Minibinder design against the DUF3515 domain-containing protein of Wenjunlia vitaminophila

Target sequence: MLCAVAAPALAGCFPTALEVQPPSPQGPAAELCRALHVALPKTVDGDRARDVEPDSPYTAAWGDPAVVLRCGTELPPVLDPYGDAYDPTTEAVGVEGVDWLPEQEADGVRFTTVGRRALVQVWVPKPPGAEVTAPLVDLATAVRRTVPTRL

Starting binder sequence: MRALAAALLARFRGSAGGRWIRLHLEQFVARHEEIEDPEEWRRSAQDYIAVFAARFEERLPPEKAGDVRALLELMEEVVRERLAQ

Predicted starting complex, target first:
Amino acid sequence: MLCAVAAPALAGCFPTALEVQPPSPQGPAAELCRALHVALPKTVDGDRARDVEPDSPYTAAWGDPAVVLRCGTELPPVLDPYGDAYDPTTEAVGVEGVDWLPEQEADGVRFTTVGRRALVQVWVPKPPGAEVTAPLVDLATAVRRTVPTRL
Amino acid sequence: MRALAAALLARFRGSAGGRWIRLHLEQFVARHEEIEDPEEWRRSAQDYIAVFAARFEERLPPEKAGDVRALLELMEEVVRERLAQ
């Protein structure tokens, strides 16, 4: 254990990193998610990558308010026919060769990949009707290269 | 299973709901592709189809009826062809 106490304590120890609970993928999905992490761009929708805590190969973020990526998430409840939230009319949207399930919230939209061998979830903190898919354009190449389609 | 479903989907002739059909067929595959035991696989896959079909009866939009039938037929064919192996 090294004493790294050289940090400026007088700065008030304000958090500069975004707190994101990492998913816990296992097996092949974890490997795909780690490969995705390495391939992620430094800039998304004109915003630079920022620190995330805890540090994880399954999370990333850009900008403020942050676009947040989580890889290896659970299946959205609307896609699970055994669950109470199941919605069989659910439609996916395509962005640059990657299909996403959009889930609209009050403060943004959560997009989850569909049809791929790992679930990649991206939170976009934009109101509905804006260019809410713009961050997905910048993420598409990384997803296509590292997270293959299932079928 | 995955290769079978992909082959069946590739032979599927176009419909207005192609992306929708692909989405839900992929969820069916994802749920069952890691099940190794043939009896467990059969029971789980057949149950999934029945549950899926039941959830649509009360919420079926008229314009989706053809796509739902096509999707159910694809899932049933995956089961039939897998069990023939």

All structures and outcomes here were computed by prediction, and none was measured experimentally.

In the first trial, were the binder to take on Lys64Arg, the predicted result would be essentially no change in binding. Lys64, in the binder's fourth helix, formed a salt bridge with the target's Glu91, and arginine did the same, so either positive side chain seemed adequate. The starting design remained the template, meaning the best design so far and the basis for the next trial.

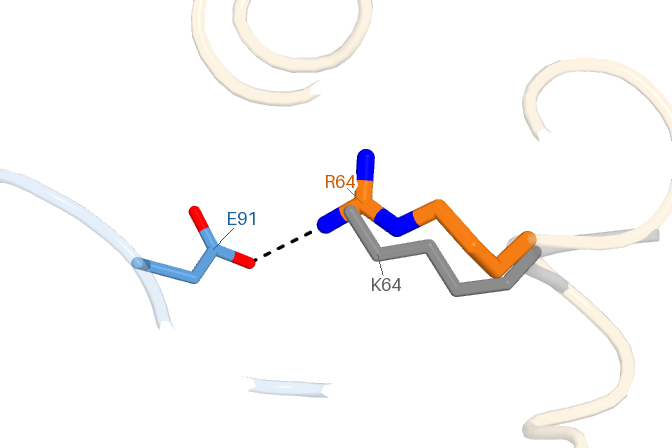
Lys64Arg beside the target's Glu91, with the old side chain in gray, the new one in orange and target residues in blue. Throughout, dashed lines are the polar contacts of just the one model drawn; the discussion ignores those that don't recur across predictions.

It seemed that Ala5Arg + Leu23Val + Glu26Leu + Phe56Glu left predicted affinity lower. In the binder's second helix, Val23 moved from the target's Leu79 and Val114 to Glu91 and Ala92, while Leu26 added contact with Val114. Binder Arg5 still lay against the target's Leu151, and Glu56 kept contact with the target's Pro88 while hydrogen bonding to Tyr86. Shrinking one hydrophobic side chain and making another charged may have outweighed the new contacts, but no replacement could be singled out. The template stood.

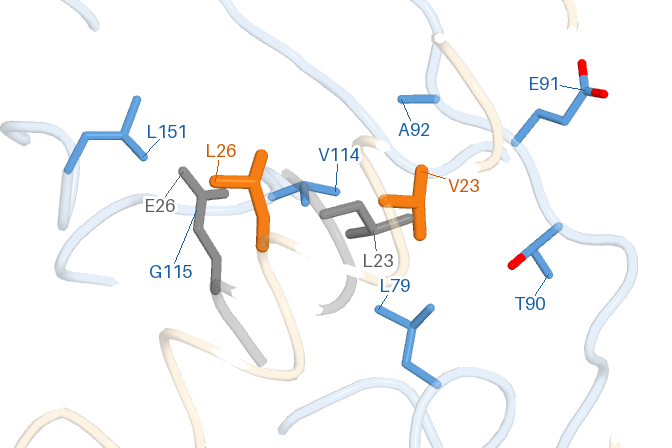
Leu23Val and Glu26Leu with the target's Leu79, Glu91, Ala92, Val114, Gly115 and Leu151.

Following Ala65Gly, modelled binding was about the same. Neither residue at this position in the binder's fourth helix made lasting contact with the target, and small shifts around the target's Pro88 and Thr89 appeared to matter little. The replacement was not kept.

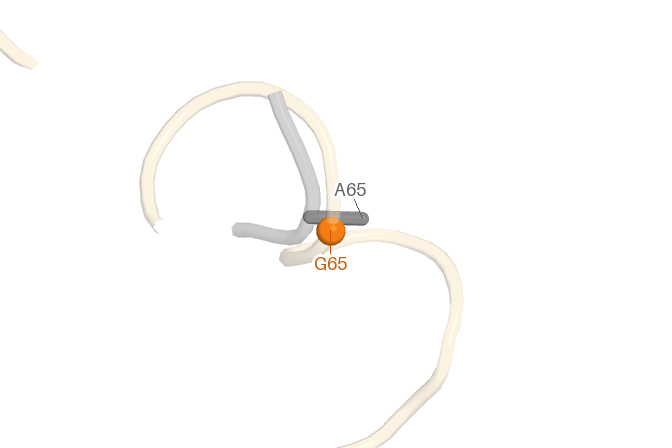
Ala65Gly, with no target residue close enough to be drawn.

Applied to the template, His24Trp + Lys64His strongly disfavored predicted binding. Binder His24 had rested against the target's Pro88, and Lys64 had paired with the target's Glu91. The variant could not be placed reliably on the target, so its contacts were unknown. Tryptophan may have been too bulky, and a mostly neutral histidine would be a poor partner for glutamate, but both explanations were conjecture. The pair was dropped.

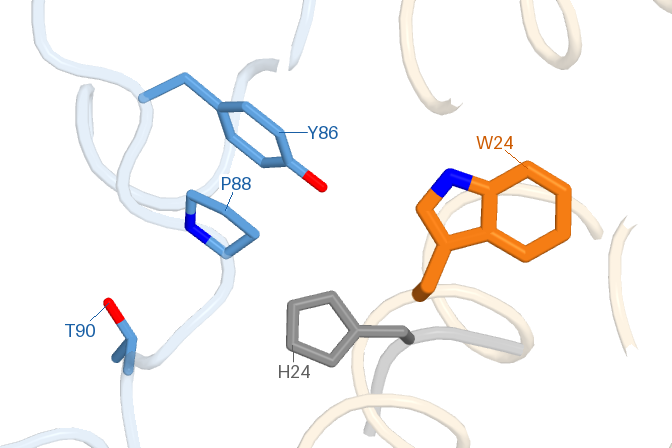
His24Trp with the target's Tyr86, Pro88 and Thr90.

Glu26Asp could be thought of as a predicted upgrade to binding. Glu26, in the binder's second helix, had simply lain against the target's Gly115 and Leu151. Aspartate hydrogen bonded to the Gly115 backbone and formed a salt bridge with the target's Arg150. The charge was the same, so the shorter side chain probably helped by holding its carboxylate where both partners could reach it. This design became the template.

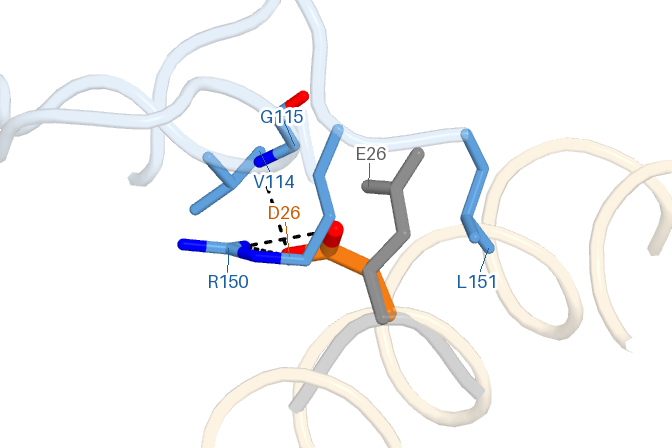
Glu26Asp with the target's Val114, Gly115, Arg150 and Leu151.

Were the binder to take on Asp26Lys, the expected result would be a large loss of binding. Lysine found a salt bridge of its own with the target's Asp99 and touched Val114, Gly115 and Leu151, but gave up the bonds to the Gly115 backbone and Arg150. A positive charge near that arginine was probably unwelcome as well. Asp26 stayed.

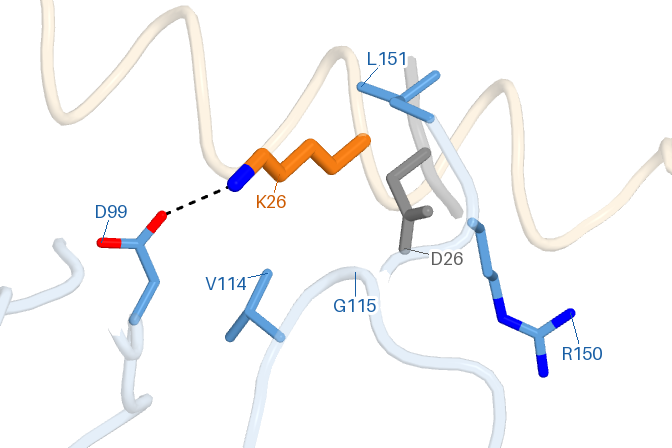
Asp26Lys with the target's Asp99, Val114, Gly115, Arg150 and Leu151.

It appeared that Ala6Gly + Ala30Gln left computed affinity lower. Ala6, in the binder's first helix, had sat against the target's Leu151, which glycine only grazed. Gln30, in the second helix, met the target's Arg150 as alanine had, with no added hydrogen bond. The missing methyl group and glycine's tendency to loosen helices were plausible causes, though neither replacement was tried alone. Both were discarded.

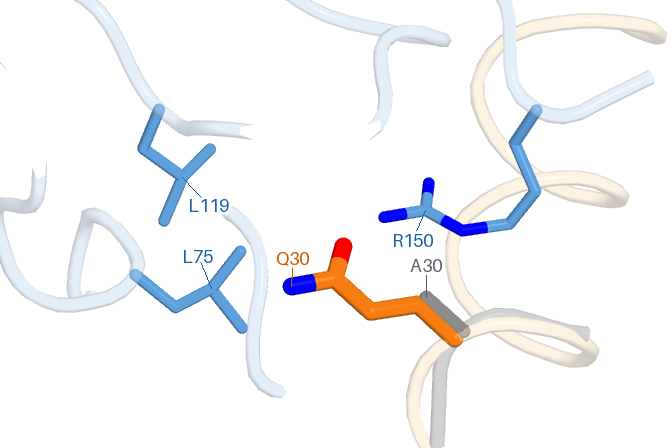
Ala30Gln with the target's Leu75, Leu119 and Arg150.

Following Arg2Ser + His24Tyr, predicted binding was enhanced. Binder Arg2 had put a positive charge close to the target's Arg117 and Arg150. Serine removed that likely repulsion and hydrogen bonded to Arg117, which also gained a salt bridge with binder Glu33. Binder His24 had only brushed the target in the template, whereas tyrosine settled against the target's Leu79 and Pro88 and hydrogen bonded to the backbone of Asp87, Pro88 and Thr90. Both replacements made chemical sense, and this trial could not divide the credit. Both entered the template.

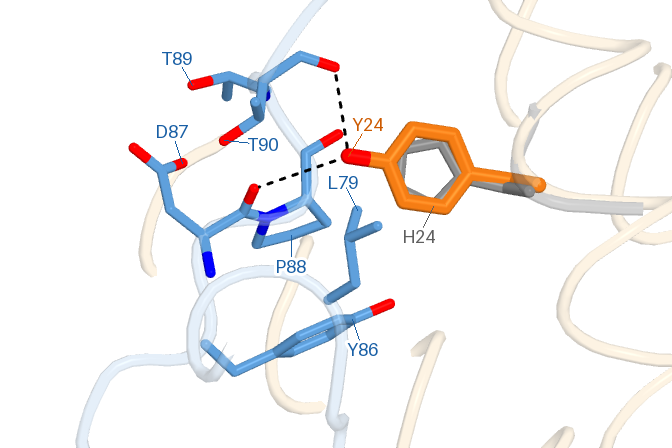
His24Tyr with the target's Leu79 and its loop from Tyr86 to Thr90.

Applied to the template, Leu9Met + Leu23Thr disfavored modelled binding. Binder Met9 still touched the target's Leu151, and Thr23 still touched the target's Val114, but the hydrogen bond from binder Ser2 to the target's Arg117 disappeared. A small polar threonine might cover valine less well than leucine did, although the contacts did not establish that. Neither replacement was retained.

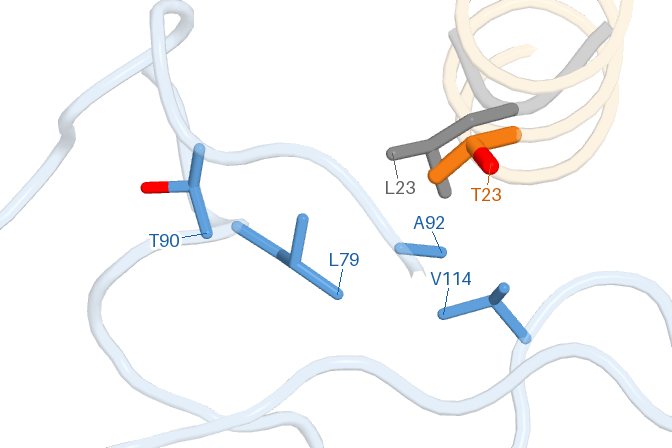
Leu23Thr with the target's Leu79, Thr90, Ala92 and Val114.

Leu9Met alone could be regarded as a predicted downgrade to binding. Methionine in the binder's first helix again reached the target's Leu151, but binder Asp26 lost touch with that residue and the Ser2 hydrogen bond was again absent. Branched leucine may have fitted this spot more snugly than flexible methionine. The result also meant that the previous loss could not be pinned on Leu23Thr. Leu9 stayed.

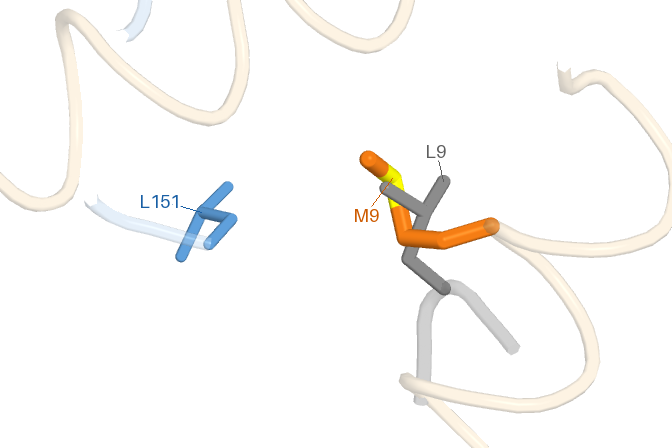
Leu9Met beside the target's Leu151.

Were the binder to take on Ala5Pro + Leu9Lys + Glu33Asp + Phe52Tyr, the computed result would be a severe loss of binding. Binder residues 5, 6 and 9 all came away from the target's Leu151, as might follow from putting proline in a helix and a charge at a hydrophobic contact. Binder Asp33, perhaps too short, lacked the salt bridges that glutamate had made with the target's Arg117 and Arg150. Binder Tyr52 kept contact with the target's Tyr86 but not Pro88. Any of these could have contributed, and the template stood.

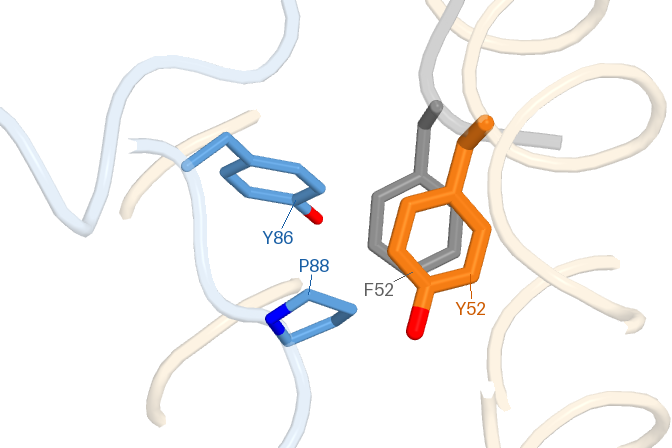
Phe52Tyr with the target's Tyr86 and Pro88.

It seemed that Gln27Arg left predicted affinity lower. Gln27, in the binder's second helix, had rested on the target's Leu79. Arginine touched the target's Leu75 instead and brought its positive charge near Arg150, while binder Ala6 and Asp26 lost contact with the target's Leu151. Charge repulsion was a likely cause, and Gln27 was retained.

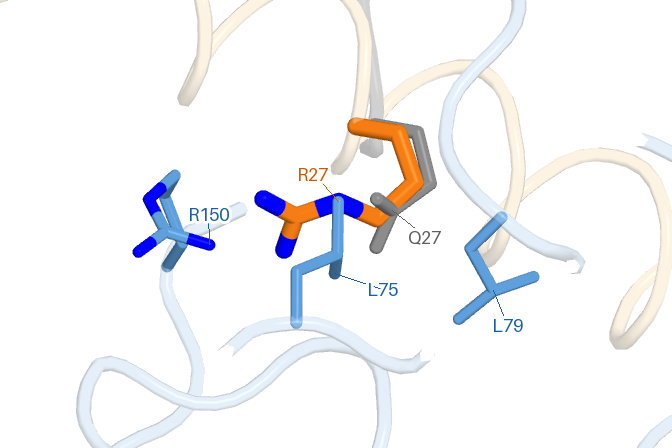
Gln27Arg with the target's Leu75, Leu79 and Arg150.

Following Ala3Glu + Leu23Phe + Tyr24His + Arg59Ser, modelled binding was reduced. Binder position 3 stayed clear of the target, and Phe23 spread beyond the target's Val114 to Leu79, Thr90 and Glu91. However, binder His24 lacked tyrosine's backbone hydrogen bonds, Ser59 lost the salt bridge to the target's Asp87, and binder Trp20 no longer bonded to the target's Pro88 backbone. The wider contact at position 23 apparently could not offset the weaker hold on this loop. The set was dropped.

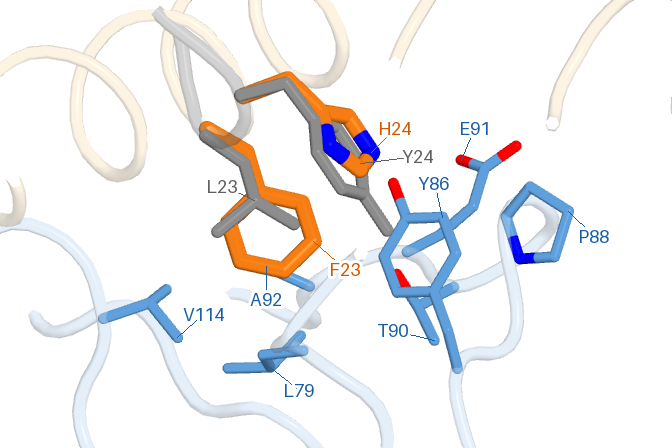
Tyr24His and Leu23Phe with the target's Leu79, Tyr86, Pro88, Thr90, Glu91 and Val114.

Applied to the template, Phe52Gln was roughly neutral for predicted binding. Phe52, in the binder's third helix, had lain against the target's Tyr86 and Pro88. Glutamine touched Pro81 and Tyr86 and hydrogen bonded to the latter, seemingly an even trade of hydrophobic contact for polar bonding. The template was unchanged.

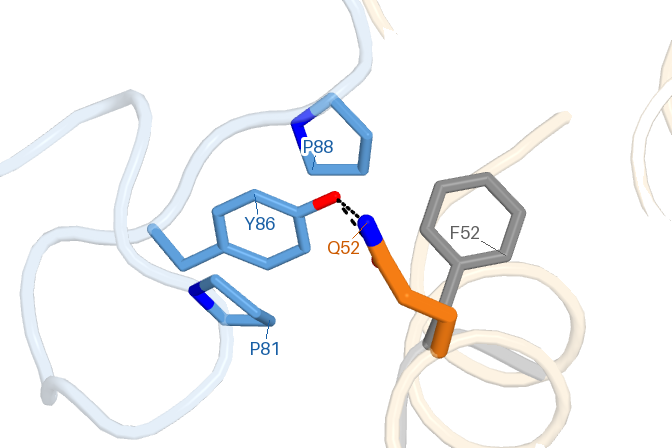
Phe52Gln with the target's Pro81, Tyr86 and Pro88.

Arg22Trp could be seen as a major downgrade to computed binding. Arg22, in the binder's second helix, had only skimmed the target's Leu151, while tryptophan pressed against Asp99, Val114, Gly115 and Leu151. Binder Ser2 and Ala6 meanwhile lost their hold on the target. The large ring may have nudged the first helix away, and it removed a positive charge from near the target's Asp99. Despite its broader contact, it was not kept.

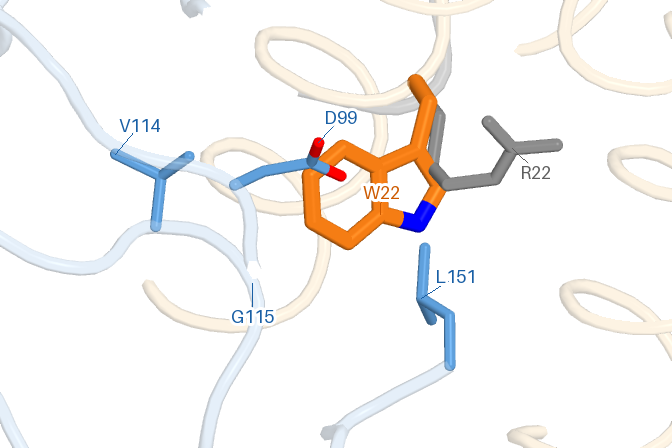
Arg22Trp with the target's Asp99, Val114, Gly115 and Leu151.

Were the binder to take on Arg59Val, the predicted result would be a loss of binding. Arg59, in the binder's third helix, had touched the target's Pro88 and formed a salt bridge with Asp87. Valine kept only the Pro88 contact. Like serine before it, valine was probably too short to make polar bonds to this loop. Arg59 stayed.

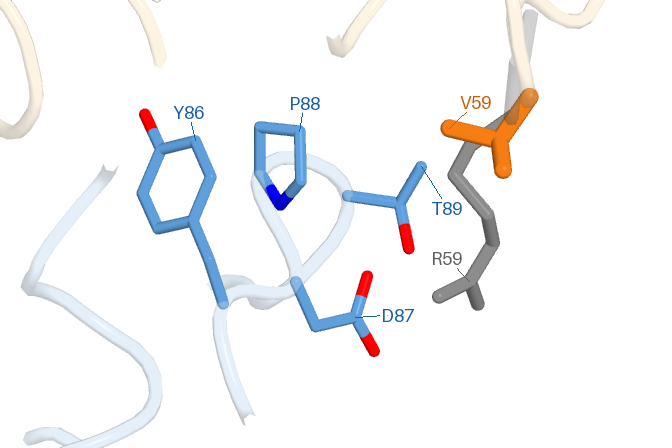
Arg59Val with the target's Tyr86, Asp87, Pro88 and Thr89.

It appeared that Tyr24Phe left predicted affinity much lower. The replacement removed only a hydroxyl group, yet binder residue 24 lost both its hydrogen bonds to the target's backbone and its ring contacts with Leu79 and Pro88. This suggested that the hydroxyl anchored the whole side chain and that an aromatic ring alone was not enough. Tyr24 was retained.

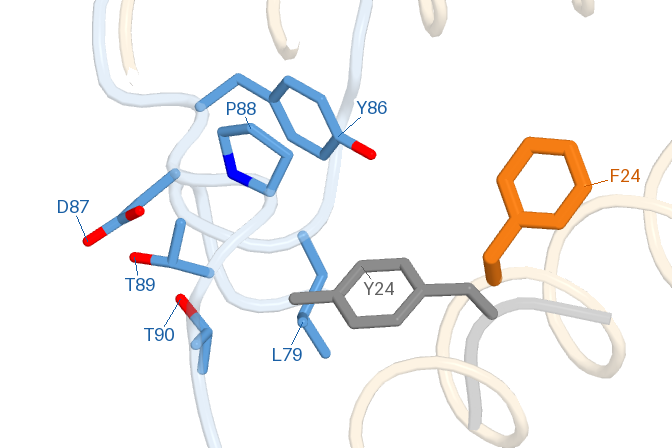
Tyr24Phe with the target's Leu79 and its loop from Tyr86 to Thr90.

Following Glu33Leu, modelled binding was sharply reduced. Glu33, in the loop after the binder's second helix, had formed salt bridges with the target's Arg117 and Arg150. Leucine made no lasting contact, and binder Asp26 also lost its hydrogen bond to the target's Gly115. Since aspartate had not made those bridges either, the position seemed to need both the charge and the length of glutamate. Glu33 stayed.

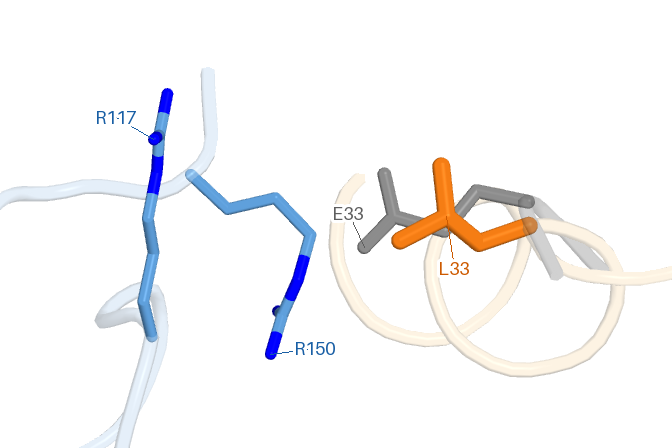
Glu33Leu with the target's Arg117 and Arg150.

Applied to the template, Ala10Glu + Ala16Pro + Phe52Gln + Val68Ala favored predicted binding. Only binder Gln52 touched the target, meeting Pro81 and Tyr86 as it had when it was neutral on its own. Binder Arg59 exchanged its salt bridge to the target's Asp87 for a hydrogen bond to the Asp84 backbone, so that particular bridge seemed dispensable. The contacts did not explain the gain. The other replacements may have acted through the binder's fold, for example with Pro16 stiffening a loop. All four were carried forward.

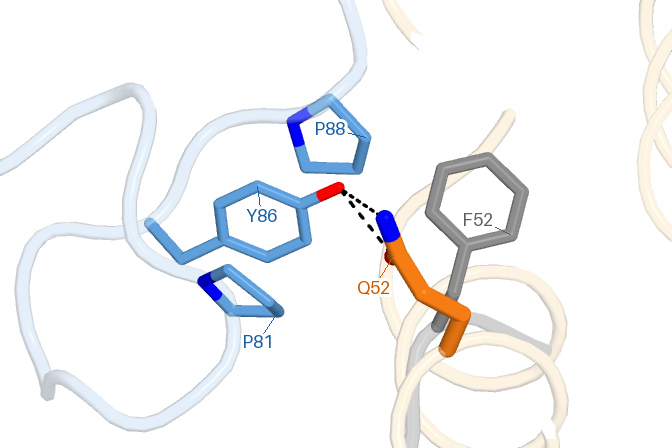
Phe52Gln with the target's Pro81, Tyr86 and Pro88.

That design was the best overall, with a confidently modelled interface and predicted binding far better than at the start. It carried Arg2Ser + Ala10Glu + Ala16Pro + His24Tyr + Glu26Asp + Phe52Gln + Val68Ala.

Final binder sequence: MSALAAALLERFRGSPGGRWIRLYLDQFVARHEEIEDPEEWRRSAQDYIAVQAARFEERLPPEKAGDARALLELMEEVVRERLAQ

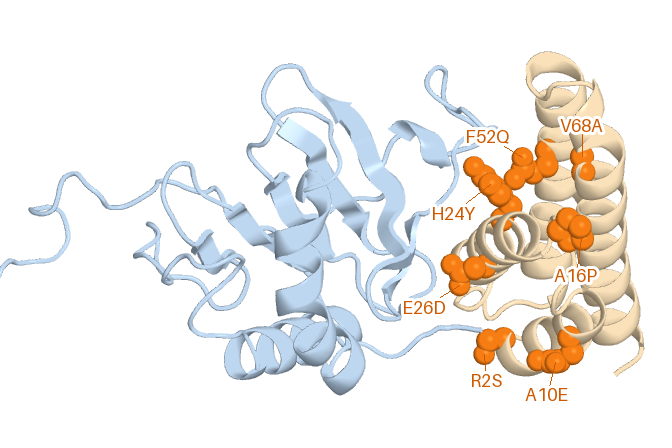
The whole final complex, with the target in pale blue, the binder in pale orange and side chains that differ from the start as orange spheres.

At the target's Arg117 and Arg150, the predictions favored acidic side chains of the proper length: a short aspartate at binder position 26, which also bonded to the target's Gly115 backbone, and a longer glutamate at 33. Positive charge at 26 or 27 was disfavored, and the best design had a small polar serine in place of arginine at 2. The target's Leu151 was best served by the compact hydrophobic group of binder Ala5, Ala6 and Leu9, with Leu25 and Val29 alongside. Binder position 22 favored arginine, which finally paired with the target's Asp99, over bulky tryptophan.

Along the target's stretch from Leu79 to Thr90, the predictions favored side chains able both to lie against the surface and to form hydrogen bonds, above all tyrosine at binder position 24, with arginine at 59. Position 52 accepted phenylalanine or glutamine. Binder Trp20, Arg31, Asp47, Tyr48, Val51 and Arg55 also held this stretch but were never varied, and Leu23, against the target's Val114, was changed only in combinations that lost. The changes to avoid were those that removed the Tyr24 hydroxyl or the acids at 26 and 33, or that gained contact area at the expense of well-placed polar bonds.